The target is a lipocalin-like protein from Flavobacteriaceae.

Target sequence: MKILGLNFFLGLTMAMAIQSCDNDDDGKGQENDITGQWHLYQRFDGDGIDPVDNGKTLTFTEENNFIDSFLPDCQGTFSMDNDTITIDMPCKDEPIQYVFSFEEMNLILVELPSTCDEGCYDIYKKK

Starting nanobody, numbered sequentially rather than by an antibody scheme: EVQLVESGGGVVQPGGSLRLSCVASRIIVSKKVMAWYRQTPGNQRDWLATIFVGGYKMYADSVKGRFTVSRDNAKNTVYLQMNSLRPEDTALYYCRDNKNDYWGQGTLVTVSS

All structures and effects on binding are computational calls from a model's assessment of the interface, not measurements.

Round 1 makes Gly54Phe in CDR2 of the starting design, the initial reference. The glycine only grazes target Asp83 and Ser101. Gly54Phe is expected to lower affinity for the target. The variant has no reliable pose, perhaps because this loop position needs glycine's small size or backbone freedom.

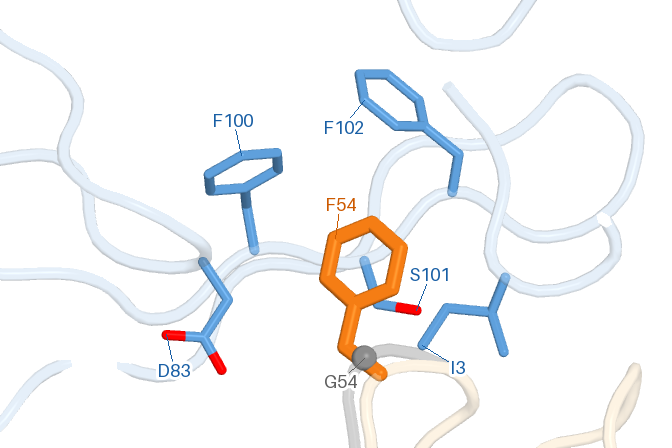
Gly54Phe near target Asp83 and Ser101, with the old residue in gray, the new in orange and the target's in blue. Dashes in these pictures mark polar contacts in a single prediction; the text follows the consensus of the predictions, so the two can differ.

Round 2 tries Phe52Val in CDR2, where the ring rests against target Ser101, Ile108, Val110 and Tyr121. The binder bearing Phe52Val is predicted to stick less well than the reference. Its placement is uncertain, but valine is probably too short to cover this largely hydrophobic patch of strands.

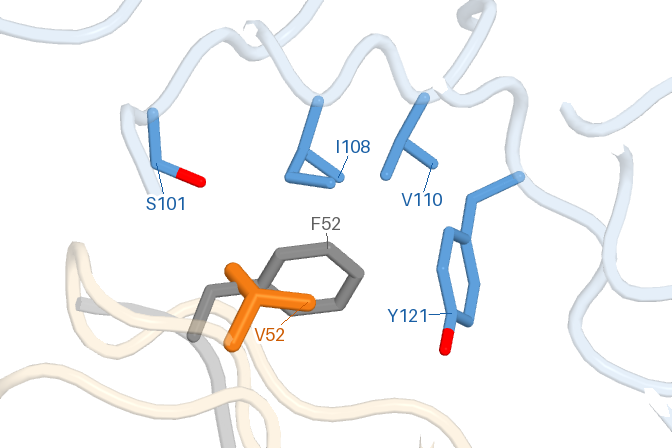
Phe52Val with target Ser101, Ile108, Val110 and Tyr121.

Round 3, Tyr56Met, replaces a CDR2 ring that lies against target Val99. With this substitution the modelled complex weakens greatly, and no dependable pose emerges. A flexible chain may be a poor stand-in for a flat, rigid aromatic face.

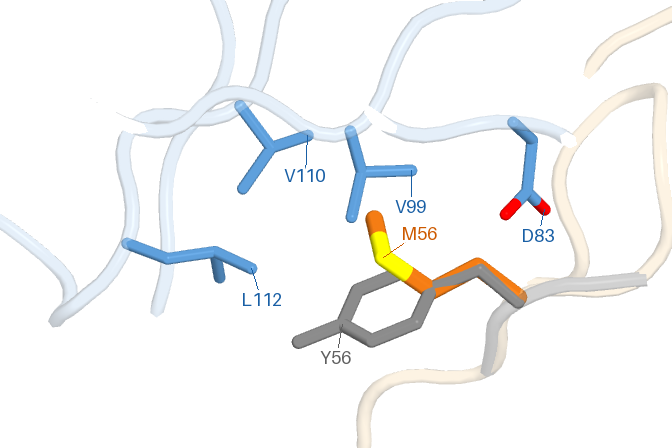
Tyr56Met laid onto the reference pose, near target Val99, Val110 and Leu112.

Round 4 introduces Gly55Asp at a CDR2 position with no persistent target contact. The substitution is expected to reduce affinity. The binder cannot be placed with confidence, so contacts offer no explanation. Aspartate might strain the loop or be repelled by this acidic target.

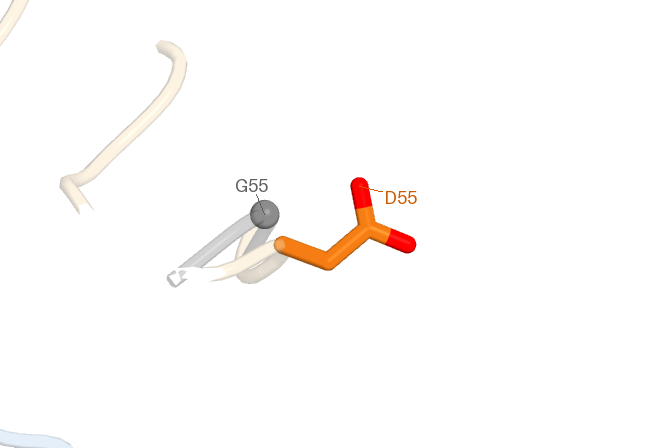
Gly55Asp, with no target residue close enough to draw.

Round 5 tests Phe52Glu, exchanging the CDR2 ring that meets target Ser101, Ile108, Val110 and Tyr121 for an acid. This binder is predicted to hold on far less well than the reference. No clear pose forms, plausibly because burying a carboxylate against nonpolar side chains adds to the cost of losing the ring.

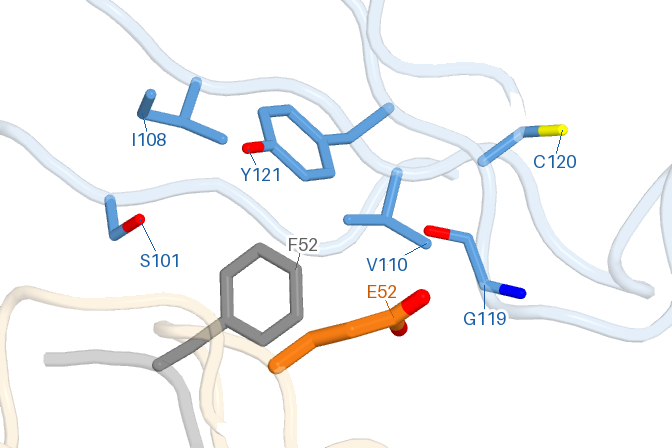
Phe52Glu with target Ser101, Ile108, Val110 and Tyr121.

Round 6 moves to CDR1 with Val33Tyr, where the valine touches target Glu103 and Ile108. Owing to Val33Tyr, the predicted complex weakens. Its geometry is unresolved, though tyrosine may simply be too bulky for the site.

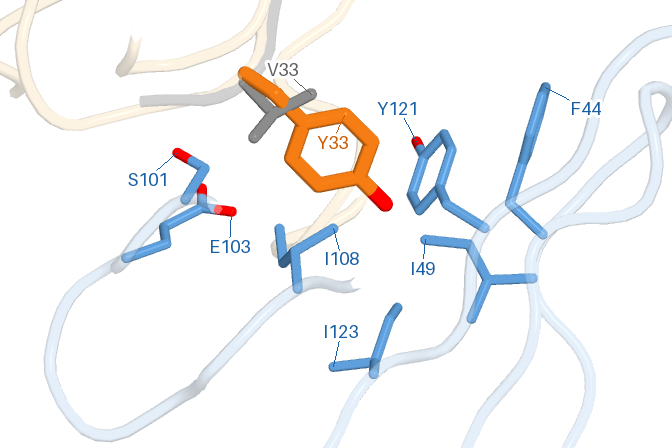
Val33Tyr laid onto the reference pose, near target Glu103, Ile108 and Tyr121.

Round 7 makes Asp101Asn in CDR3, where the aspartate has no lasting contact with the target. Asp101Asn is expected to raise affinity, and the variant becomes the reference. The asparagine makes no lasting contact either, but the interface adjusts elsewhere. Binder Tyr37 gains a hydrogen bond to the backbone of target Gly46, and binder Arg96 settles against target Phe44. Binder Trp47 trades target Phe44 for Asp117, while binder Asn98 loses its hydrogen bond to target Tyr121. A likely benefit is the removal of negative charge from a binder approaching an acidic surface.

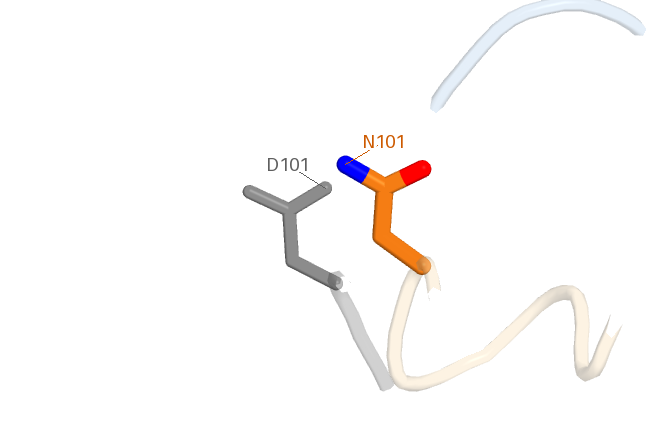
Asp101Asn, with no target residue close enough to draw.

Round 8 tries Val33Pro in CDR1. In the current reference, the valine touches target Tyr121 and hydrogen-bonds through its backbone to target Glu103. The binder bearing Val33Pro is predicted to stick much more weakly than the reference. It has no trustworthy pose. Proline lacks an amide hydrogen, which probably rules out that backbone bond.

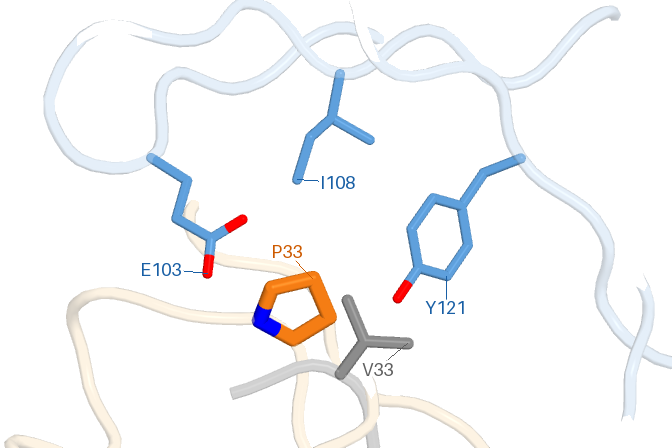
Val33Pro with target Glu103, Ile108 and Tyr121.

Round 9, Gly54Lys, changes the CDR2 glycine that brushes target Asp83 and Ser101. The computed complex weakens sharply as a result, and its arrangement is uncertain. Taken with Gly54Phe, this suggests the position resists large side chains, even one whose charge complements the target's.

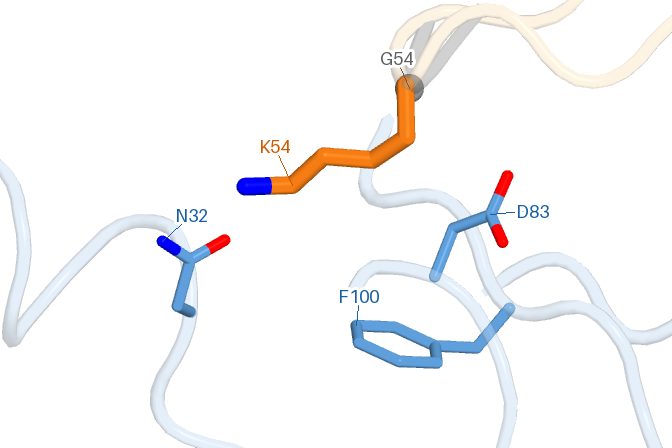
Gly54Lys laid onto the reference pose, near target Asn32, Asp83 and Phe100.

Round 10 introduces Arg96Gln in CDR3. The arginine lies against target Phe44 and hydrogen-bonds to the backbone of target Asp47. Arg96Gln is expected to lower affinity greatly. No reliable pose is found, but the shorter, neutral glutamine probably gives up both the reach to these residues and the attraction to an acidic target.

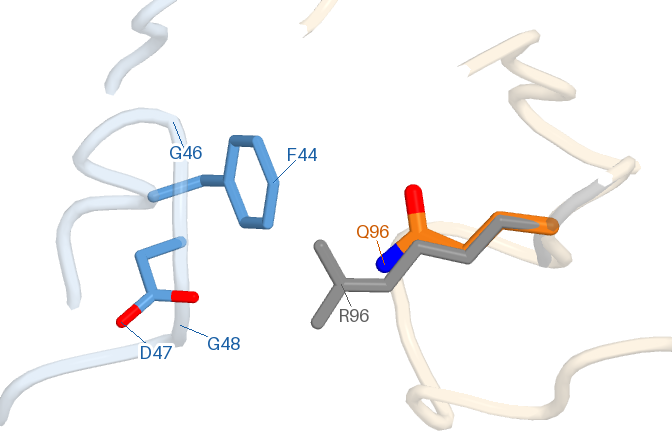
Arg96Gln laid onto the reference pose, near target Phe44, Gly46 and Asp47.

Round 11 tests Lys99Leu in CDR3, where the lysine rests on target Ile49 and Glu103. The binder bearing Lys99Leu is predicted to stick far better than the reference and takes its place, with Asp101Asn retained. Leucine keeps those contacts and adds target Ile108, Tyr121 and Ile123, suggesting that this hydrophobic patch prefers a nonpolar side chain. Target Glu103 also gains a salt bridge with binder Lys32 and a hydrogen bond with binder Asn100, and binder Asn98 again bonds to target Tyr121. Binder Val33, Tyr37 and Trp47 lose their links to target Tyr121, Gly46 and Asp117, respectively.

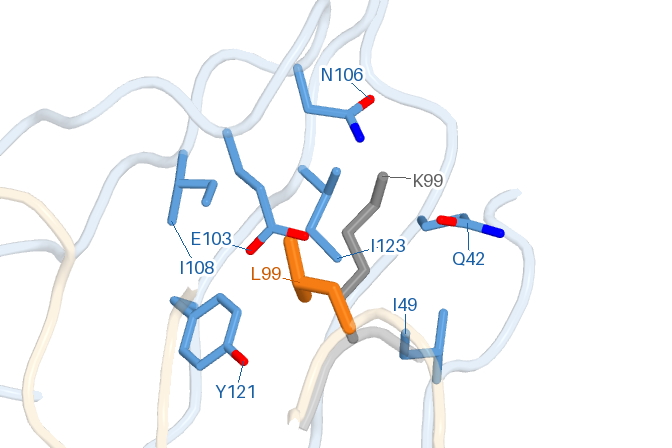
Lys99Leu with target Ile49, Glu103, Ile108, Tyr121 and Ile123.

Round 12 makes Phe52Leu in CDR2, where the ring now covers target Ile108, Val110 and Tyr121. Owing to Phe52Leu, the modelled complex weakens. Leucine touches only target Ser101. Binder Val53 picks up target Ser101 and Glu103, and binder Met58 reaches target Val110, but these gains apparently cannot replace the broad ring.

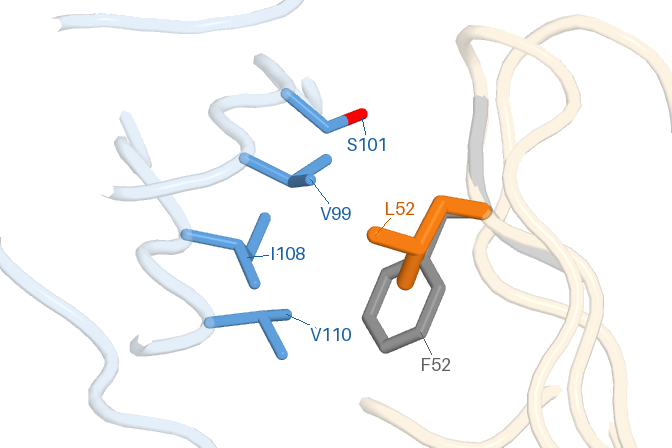
Phe52Leu near target Ser101, Ile108 and Val110, with the old binder laid onto the new pose.

Round 13, Tyr56Leu, replaces the CDR2 tyrosine resting on target Val99. The substitution is expected to cut affinity sharply. Leucine contacts target Val99 and Val110, so its own contacts do not explain the drop. Farther away, binder Leu99 loses target Ile49 and Tyr121, hinting that the tyrosine helps seat the whole binder.

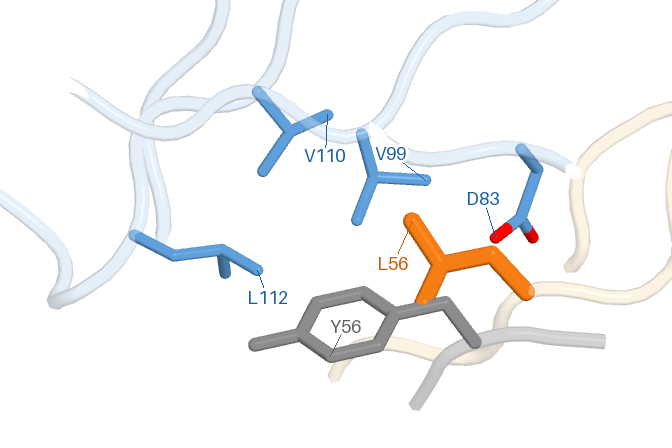
Tyr56Leu with target Asp83, Val99, Val110 and Leu112.

Round 14 tries Lys32Pro in CDR1. The lysine lies along target Glu103 and forms salt bridges with it and target Glu104. The binder with Lys32Pro is predicted to attach far less well than the reference. Proline touches target Glu103 and Ile108 but has no charge to pair with the acids. Although some contacts return elsewhere, binder Val33 and Asn98 lose their hydrogen bonds, and binder Leu99 leaves target Ile49. Lost charge pairing and an altered loop may both contribute.

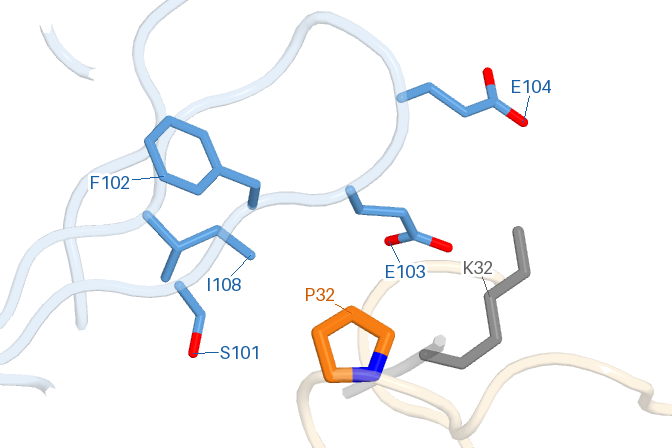
Lys32Pro with target Glu103, Glu104 and Ile108.

Round 15 tests Val33Phe at the CDR1 residue whose backbone bonds to target Glu103. With Val33Phe, the predicted complex becomes much weaker. The bond survives and the ring meets target Ser101, Glu103 and Ile108, but binder Leu99 parts from target Ile49. The added bulk may disturb neighboring CDR3 packing.

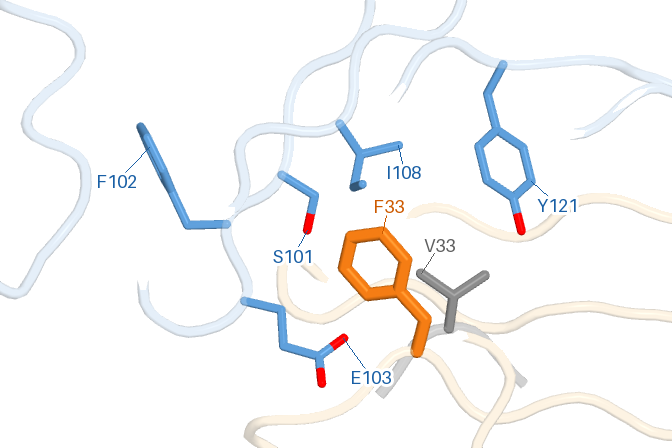
Val33Phe with target Ser101, Glu103 and Ile108.

Round 16 makes Val33Thr at the same valine, with its backbone bond to target Glu103. Val33Thr is expected to raise affinity, and it joins Asp101Asn and Lys99Leu in the reference. Threonine keeps the backbone bond and adds a side-chain hydrogen bond to that glutamate. Binder Met58 gains target Val110, binder Leu99 loses target Tyr121, and binder Asp61 is no longer close to the like-charged target Asp117. The likely advantage is a hydroxyl supplied within a valine-sized shape.

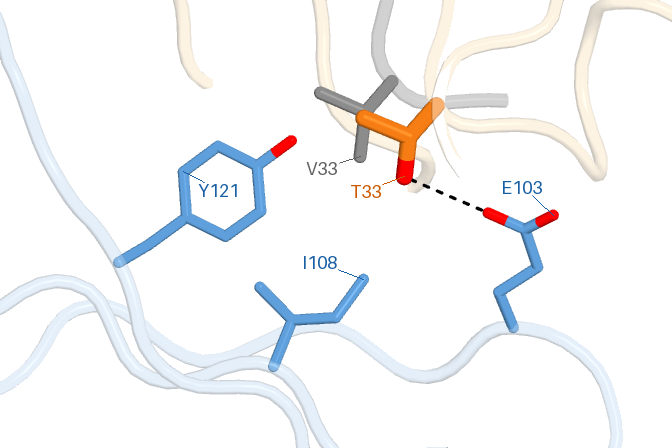
Val33Thr with target Glu103, Ile108 and Tyr121.

Round 17 applies Phe52Leu to this reference, whose CDR2 ring still covers target Ile108, Val110 and Tyr121. The resulting binder is predicted to stick far worse than the reference. Leucine reaches target Ser101 and Ile108 but misses Val110 and Tyr121. Binder Val53 gains a backbone bond to target Ser101, while binder Lys32 loses its packing and salt bridge with target Glu103. Again, hydrophobicity without the ring's shape seems insufficient.

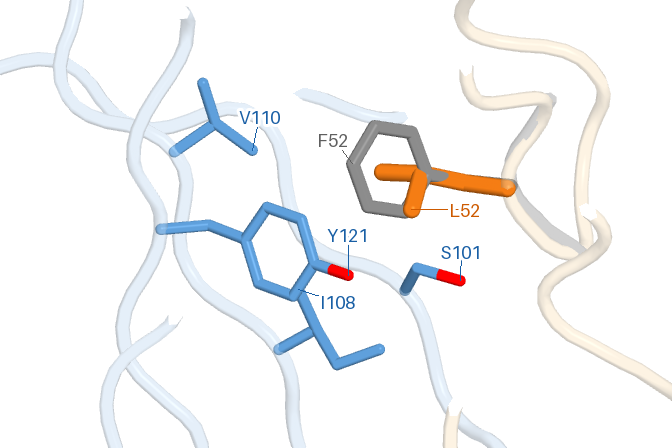
Phe52Leu with target Ser101, Ile108, Val110 and Tyr121.

Round 18 introduces Leu99Arg in CDR3, where leucine sits among target Ile49, Glu103, Ile108 and Ile123. Owing to Leu99Arg, the modelled complex weakens greatly. The binder adopts a different pose, in which arginine bonds to the backbone of target Ser114, touches target Cys116 and forms a salt bridge with target Asp117. The original hydrophobic patch probably accommodates the charge poorly, and the new partners do not appear to compensate.

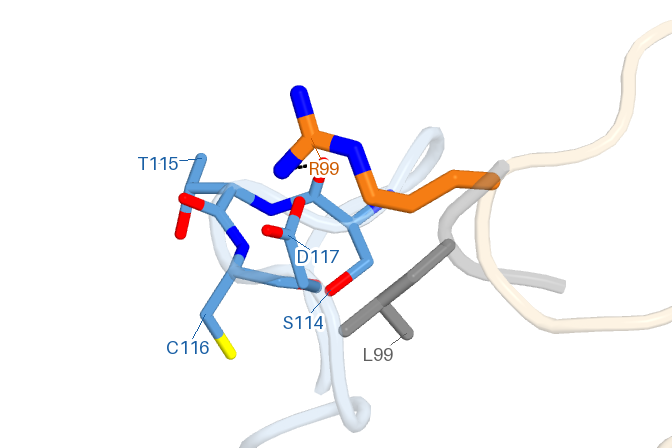
Leu99Arg near target Ser114, Cys116 and Asp117, with the old binder laid onto the new pose.

Round 19 tries Tyr56Glu at the CDR2 tyrosine lying against target Val99. Tyr56Glu is expected to lower affinity by a wide margin. Glutamate still touches that valine but sits near target Asp83, and binder Lys32 no longer lies along target Glu103. Charge repulsion may contribute, though the methionine and leucine results point to loss of the tyrosine as the shared problem.

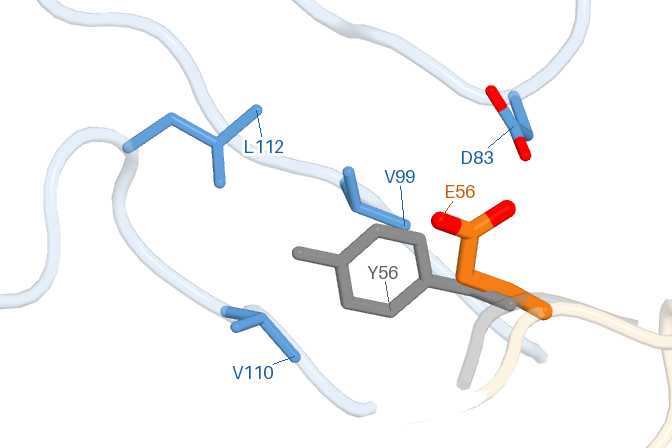
Tyr56Glu with target Asp83, Val99, Val110 and Leu112.

The best design overall carries Val33Thr, Lys99Leu and Asp101Asn. It is predicted to bind far better than the starting nanobody, and its interface is modelled with confidence.

Final sequence: EVQLVESGGGVVQPGGSLRLSCVASRIIVSKKTMAWYRQTPGNQRDWLATIFVGGYKMYADSVKGRFTVSRDNAKNTVYLQMNSLRPEDTALYYCRDNLNNYWGQGTLVTVSS

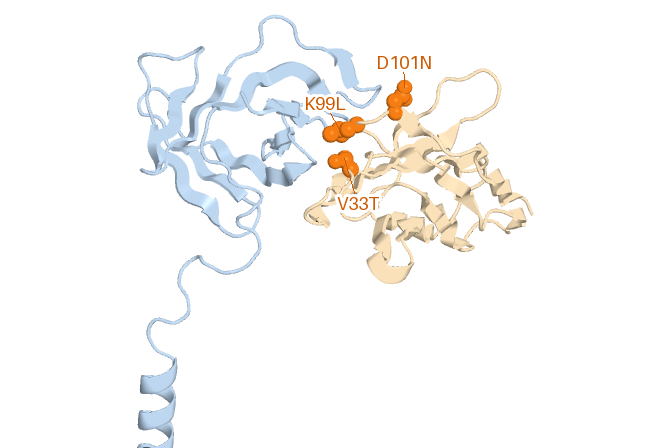
The final complex, with the target in pale blue, the binder in pale orange and the side chains that differ from the start as orange spheres.

The predictions favor a binder that covers the hydrophobic face of this target's strands and offers polar partners to the acids beside it. For the hydrophobic face, they favor phenylalanine at binder position 52, over target Ile108, Val110 and Tyr121, and tyrosine at binder position 56, against target Val99. Binder position 99 does better with nonpolar leucine than with lysine or arginine, sitting among target Ile49, Ile108 and Ile123. Binder Trp47 and Met58 extend the packing, though neither is varied here.

On the polar side, target Glu103 is the hub. The favored arrangement has the positive charge of binder Lys32 pairing with it and target Glu104, while binder Asn100 and the small Thr33 supply hydrogen bonds. The predictions also prefer arginine to glutamine at binder position 96 and neutral asparagine to aspartate at binder position 101, although neither makes a steady contact in the final model.

In the binder, they disfavor acids at positions 52, 55 and 56, loss of the rings at 52 and 56, large replacements for Gly54, aromatic bulk at 33, and proline at 32 or 33.